Scientist: How does the starting nanobody sit on its target, a DUF2188 domain-containing protein from Deinococcus?

Target: MDGRHPGHAGQGAAAGMFTITDHRSGRTHTAPDLASARAAIQGAQEATVCDEDGVIRATTRNGIYTPCNEHGFPEKASHAA

Starting nanobody: QVQLQESGGGLVQAGGSLRLSCAASGRTFSIRAVGWFRKAPGKEREFVAAIRLSSGKTYYADSVKGRFAFSRDNAKNTVYLQMNSLKPEDTAVYYCVALEAVPSPDGTPLYTFYWGQGTQVTVSS

A model of the two together, with the target as the first chain:
């Protein structure tokens, strides 16, 4: 596992690798890739994207979108959504 | 609800050491992780290091790995970043950031990031 992050395994092995939670509606669903998951929350007021290991990969709070790195912290000055 | 105060920045010669502190106040028991970012003139803010508080697991950018290390004092709600073997390229304003997780109305965690105001580190050659 030498070059892999915590969580160790298999992100590419399973469908629905990213969990999307809309905190206003309480609905959850999955997306197969990070870009799709991030796109799904950019219009939301309160939402979270997590990978299979529970690492936050994006949030929306008060309508403000923050993409997050593989450690669950905001990406550096990135404006990519 | 969470306030962060950085300290420990300053001017140091190349090869020297500094220890940054990030002290948290407010709703501190909800903090799940603390990270450090830095912003150098003419560059984008970049990730430096992070610690997951429950596991103690740490992560470092390749450019600082082996030179920077976390420690913490839970009684003071403070994490430290020990910076050794400093290089002029480490010159930047260093920001701590805290990840808070609190329950939302739907019962799932709601995540918020809190940023400090920054502390200047200057490494002279």
């Amino acid at each position: 596992m030498d070059g892999r992050h915590p969580g160790h395994a298999g992100q590419g092995a399973a469908a629905g690798m990213f969990t999307i939670t809309d905190h206003r509606s309480g609905r959850t669903h999955t997306a197969p890739d990070l870009a799709s998951a991030r796109a799904a929350i950019q219009g939301a007021q309160e939402a979270t994207v997590c990978d299979e290991d529970g690492v936050i990969r994006a949030t929306t709070r008060n309508g403000i979108y923050t993409p997050c790195n593989e450690h669950g912290f905001p990406e550096k000055a990135s404006h990519a959504a | 609800q969470v306030q962060l105060q950085e300290s420990g920045g300053g001017l140091v010669q190349a090869g020297g050491s500094l220890r940054l502190s990030c002290a948290a106040s407010g709703r501190t028991f909800s903090i799940r992780a603390v990270g450090w970012f830095r912003k150098a003139p003419g560059k984008e803010r970049e990730f430096v290091a992070a610690i997951r508080l429950s596991s103690g697991k740490t992560y470092y950018a390749d450019s600082v790995k082996g030179r920077f290390a976390f420690s913490r004092d839970n009684a003071k709600n403070t994490v430290y970043l020990q910076m050794n073997s400093l290089k002029p390229e480490d010159t930047a304003v260093y920001y701590c950031v805290a990840l808070e997780a609190v329950p939302s109305p739907d019962g799932t965690p709601l995540y918020t990031f809190y940023w400090g105001q920054g502390t200047q580190v200057t490494v002279s050659s």

Colleague: All structures and binding changes here come from computer prediction, not experiment. Numbering runs sequentially along each chain, without an antibody scheme. The binder's CDR3 lies against the target's strands and loops, with residues 108 to 112 meeting target T21, H23, T48, I56 and R61. Binder A33, F37, A50, V97 and F113 surround the target's loop residue F73, while CDR2 and framework F47 meet target H71.

Scientist: What does L110S+T112W do in CDR3?

Colleague: Predicted binding is weaker. Originally, L110 rests against target H23 and R61, and T112 hydrogen-bonds to R61. Serine offers less packing surface and tryptophan adds bulk, but no reliable pose shows their contacts.

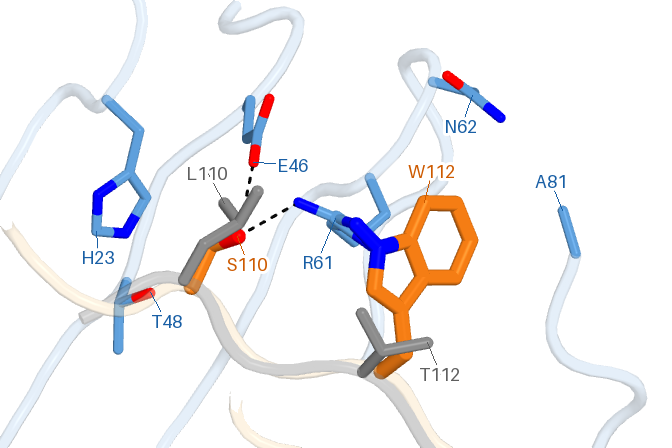
L110S+T112W near target H23 and R61, with old side chains gray, new ones orange and target residues blue. In every panel, a dashed line is a polar contact in that particular model; the text follows the consensus of the predictions, so the two can differ.

Scientist: And L110P+F113Y?

Colleague: It gives much weaker predicted binding. F113 sits against target C68, G72, F73 and P74, where an added hydroxyl may fit poorly, and proline could constrain CDR3. The new placement is uncertain.

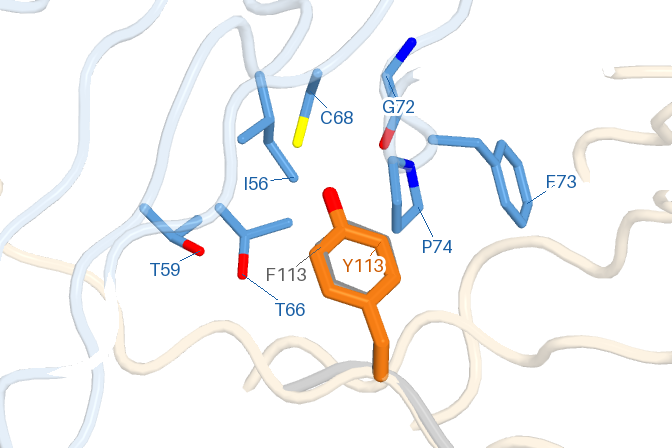
F113Y laid onto the earlier pose, near target C68, F73 and P74.

Scientist: What about L99I+F113I?

Colleague: Predicted binding is far weaker, with no dependable pose. Both positions stay hydrophobic, so shape may matter, either where L99 meets target I56 or where F113's flat ring meets the target loop.

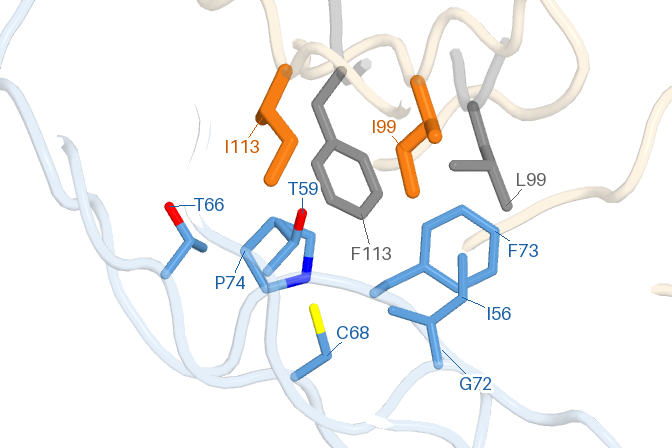
L99I+F113I near target I56, C68 and F73.

Scientist: How does Y59K+Y111W fare?

Colleague: Binding is predicted to be weaker. The design removes a CDR2 ring lying against target H71 and enlarges a CDR3 ring touching target T48 and I56. Where the new side chains settle is unclear.

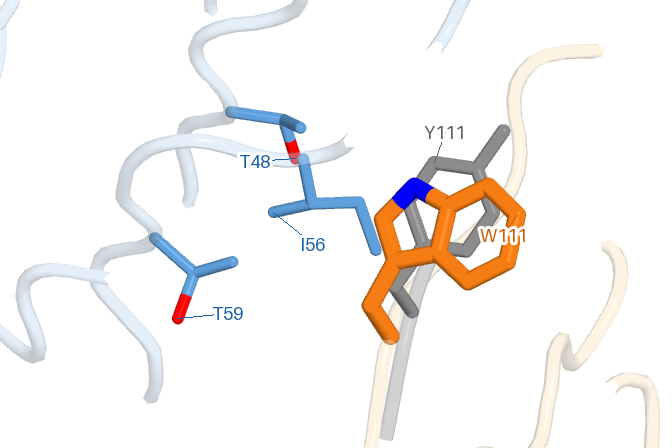
Y111W near target T48, I56 and T59.

Scientist: And Y111M+T112Q?

Colleague: Predicted binding becomes much weaker. Flexible side chains replace the ring beside target I56 and the threonine bonded to target R61, but the pose is too uncertain to explain the loss. The start remains the running best.

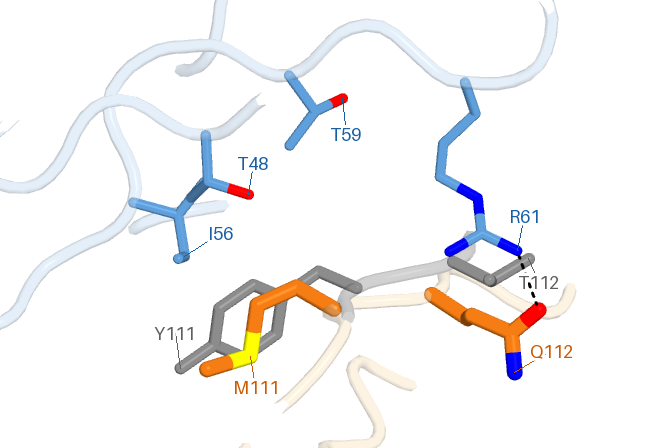
Y111M+T112Q near target T48, I56 and R61.

Scientist: What comes of A33G+T108N?

Colleague: Predicted binding is stronger, making this the running best. In CDR1, glycine only grazes target F73, which binder L99 now contacts. N108 stays against target T21 but lacks threonine's hydrogen bond to target H23, which binder D106 picks up. Neither replacement can be credited alone.

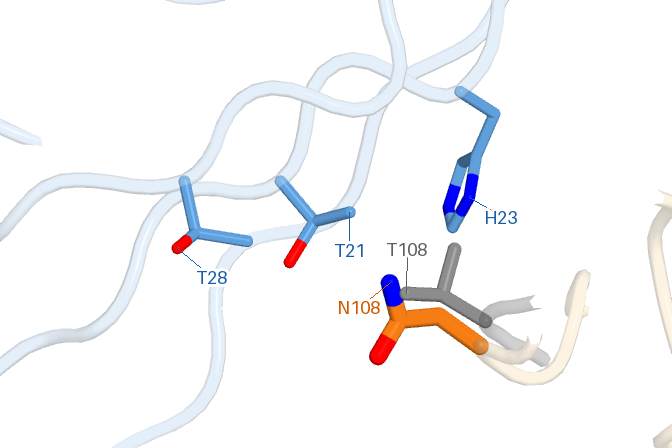
T108N near target T21, H23 and T28.

Scientist: From there, what does G33L+T112D do?

Colleague: It makes predicted binding weaker and leaves the pose unresolved. Leucine may crowd target F73. Aspartate could in principle pair with target R61, but may not reproduce threonine's hydrogen-bond geometry.

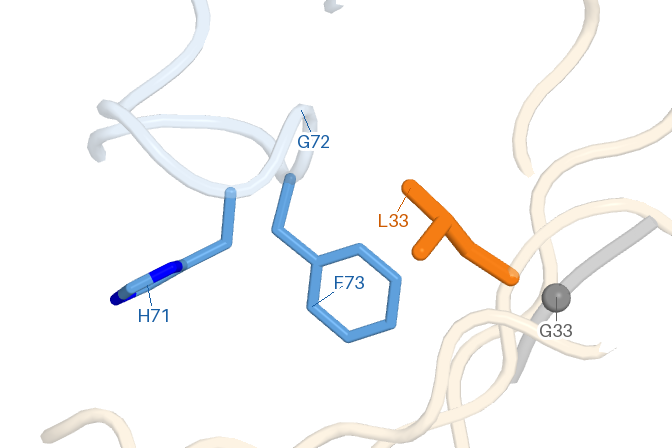
G33L near target H71, G72 and F73.

Scientist: And G35V+T112D?

Colleague: Predicted binding is again weaker, without a trustworthy pose. G35 in CDR1 brushes target F73, and valine may not fit there. Since both designs contain T112D, the aspartate could also explain both losses.

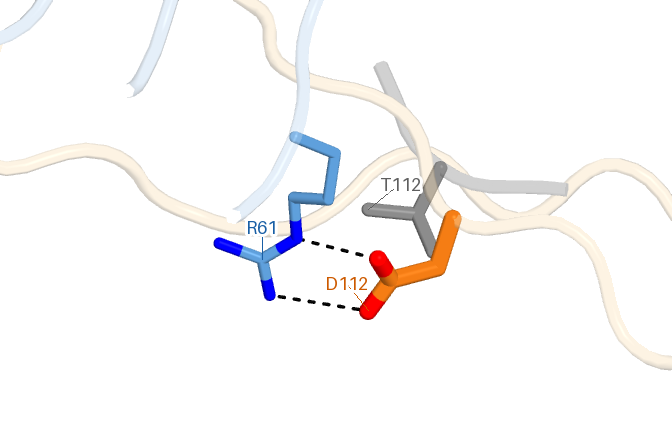
T112D beside target R61.

Scientist: What about R52H+Y59N in CDR2?

Colleague: This design has stronger predicted binding and becomes the running best. Beforehand, R52 only skims target V55 and H71, and Y59 leans on H71. Now H52 hydrogen-bonds to H71's backbone, while N59 both touches and hydrogen-bonds to that residue. Compact polar side chains seem to suit this loop. Framework R45 also gains contact with target A77.

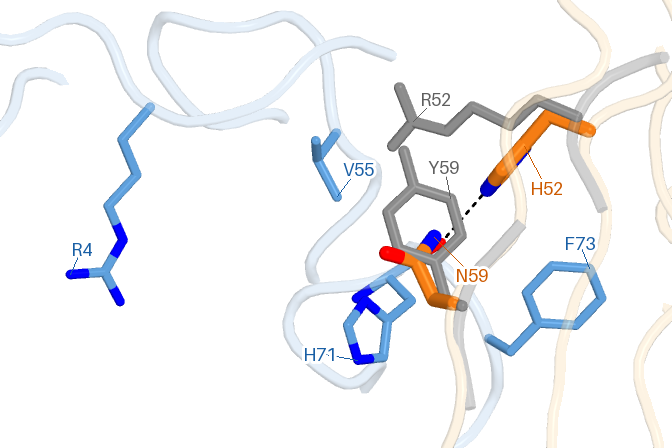
R52H+Y59N near target V55, H71 and F73.

Scientist: How does H52R+P109E compare?

Colleague: Its predicted binding is weaker. Arginine keeps the bond to target H71's backbone and reaches target D2, while glutamate, like proline, hardly meets target H23 and T48. Binder W115 loses target A77. These contacts explain little, though losing proline may loosen CDR3.

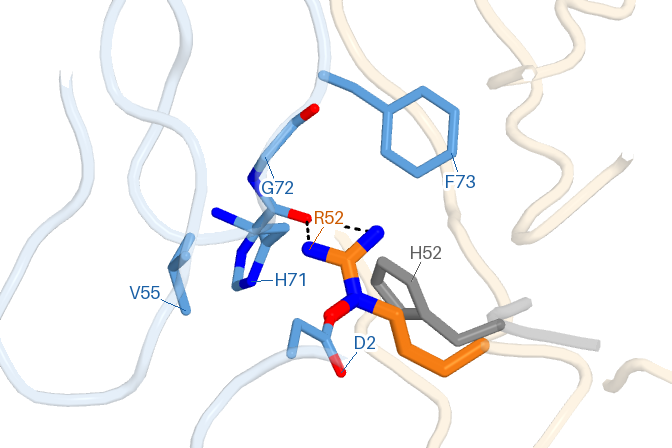
H52R near target D2 and H71.

Scientist: What does Y111W do alone?

Colleague: Predicted binding is far weaker. Tryptophan still touches target T48 and I56, but the backbone hydrogen bond to target R61 disappears, and framework F37 loses target P74. The larger ring may push the binder out of position.

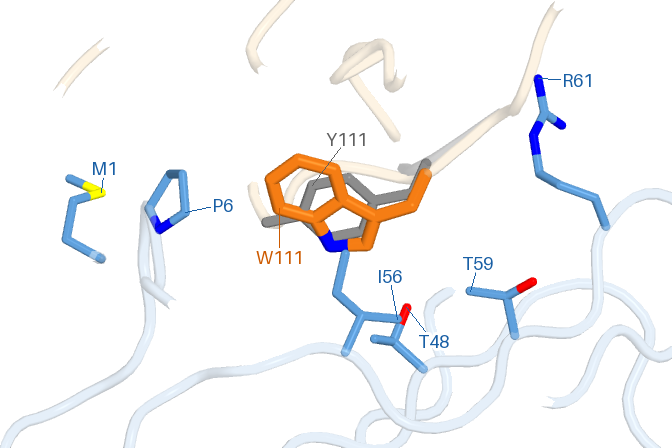
Y111W near target T48, I56 and R61.

Scientist: And K57S+T112Q?

Colleague: Weaker binding is predicted. Position 57 in CDR2 has no consistent target contact with either side chain. Glutamine preserves threonine's hydrogen bond to target R61, yet binder Y111 loses its backbone bond to that arginine, perhaps because the longer side chain shifts it.

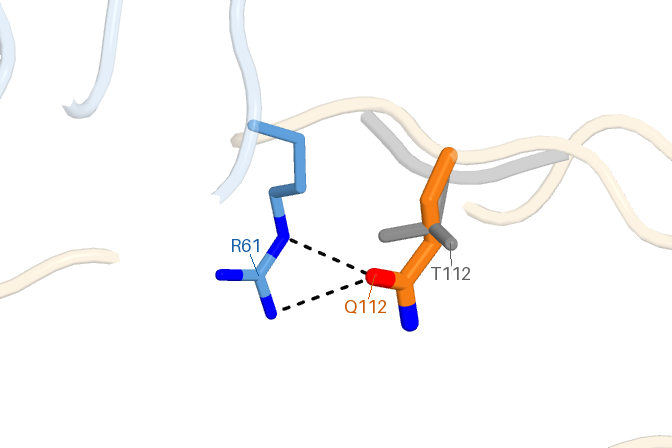
T112Q beside target R61.

Scientist: What happens with L110D?

Colleague: Predicted binding turns much weaker. Aspartate keeps leucine's contact with target H23 and forms a salt bridge with target R61, but sits near the target's negatively charged E46. Binder Y111 also loses its backbone bond to R61. Repulsion and that loss appear to outweigh the gains, which include a backbone bond from binder P109 to H23.

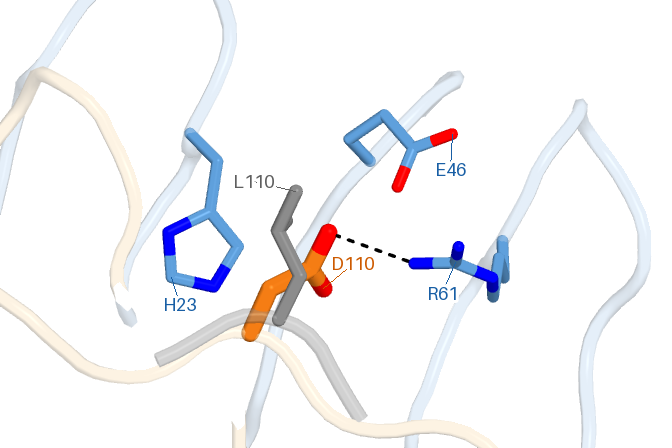
L110D near target H23, E46 and R61.

Scientist: How about T112F+F113H?

Colleague: Much weaker binding is predicted. F112 lies against target R61 but cannot supply threonine's hydrogen bond. H113 bonds to target G72's backbone while giving up phenylalanine's contacts with target T66 and C68. Binder L99 also leaves target I56, and Y111's backbone bond to R61 goes.

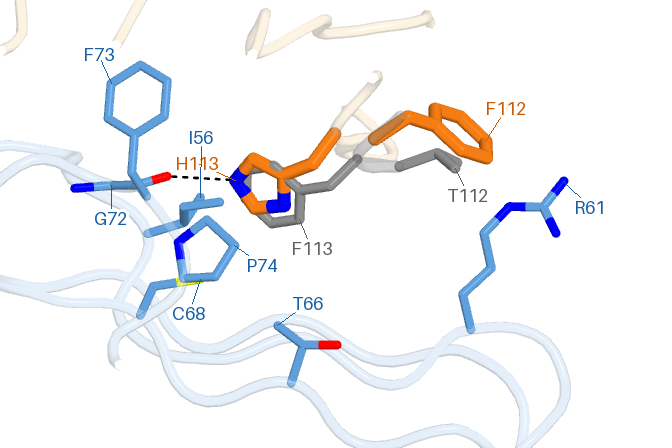
T112F+F113H near target R61, C68, G72 and F73.

Scientist: And L110P+Y111F?

Colleague: Predicted binding ends up far weaker. Proline retains target H23 but loses target R61. Phenylalanine keeps tyrosine's packing partners without the backbone bond to R61. Binder D106's bond to H23 and W115's contact with target P74 vanish too, suggesting a wider shift.

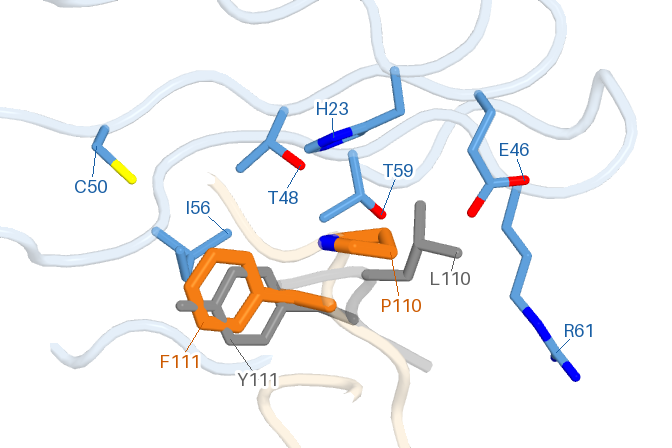
L110P+Y111F near target H23, T48, I56 and R61.

Scientist: What does Y111V do?

Colleague: Predicted binding is far stronger, so this becomes the running best. Valine trades target T48 for T59, keeping I56 and the backbone bond to R61. Binder N108 now touches target T19 and bonds to its backbone, while D106 exchanges its bond to target H23 for a backbone bond to T28. The small branched side chain plausibly lets CDR3 settle against the strands.

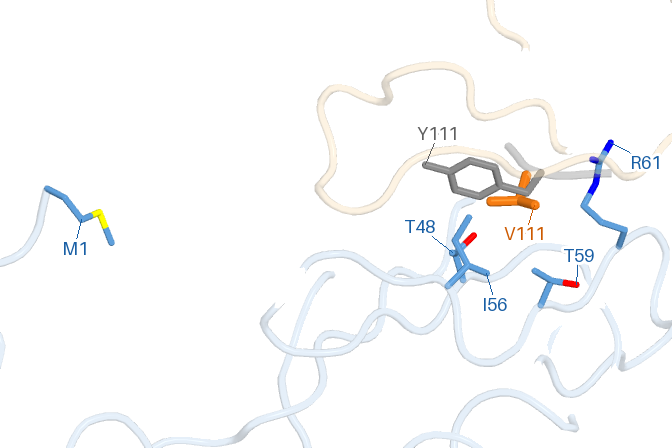
Y111V near target T48, I56, T59 and R61.

Scientist: Which design is best overall?

Colleague: The one carrying A33G+R52H+Y59N+T108N+Y111V. Its predicted binding is far stronger than the start's, and its interface is confidently modelled.

Final nanobody: QVQLQESGGGLVQAGGSLRLSCAASGRTFSIRGVGWFRKAPGKEREFVAAIHLSSGKTNYADSVKGRFAFSRDNAKNTVYLQMNSLKPEDTAVYYCVALEAVPSPDGNPLVTFYWGQGTQVTVSS

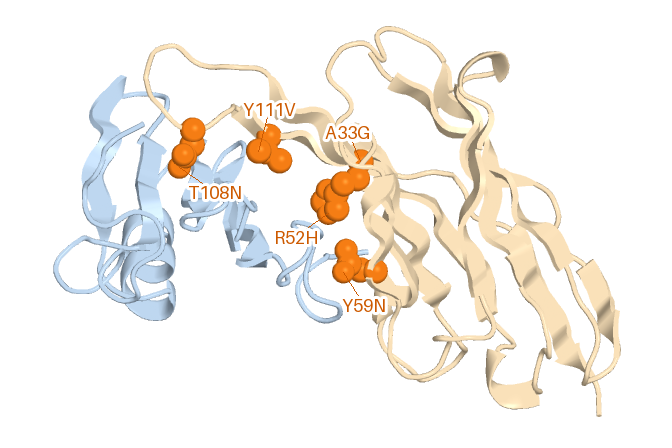
The final complex, with the target pale blue, the binder pale orange and side chains that differ from the start as orange spheres.

Scientist: So what does this target want from a binder?

Colleague: The predictions favor a CDR3 that hydrogen-bonds closely along the target's strands. The clearest preference is compact valine at 111, against target I56 and T59. Around target R61, they favor leucine at 110, threonine at 112 and an intact backbone bond from 111. Binder N108 and P109 add bonds to target T19, T21, H23 and T48.

At the target's loop, they favor hydrophobic cover for F73 and P74 from binder F37, L99, F113 and W115, with small residues at 33 and 35, and histidine at 52 with asparagine at 59 bonding to target H71. These preferences rest on paired replacements or contacts alone, so they are less certain.

They disfavor tryptophan at 111, negative charge at 110 beside target E46, and new polar contacts that cost existing packing or the backbone bond to R61.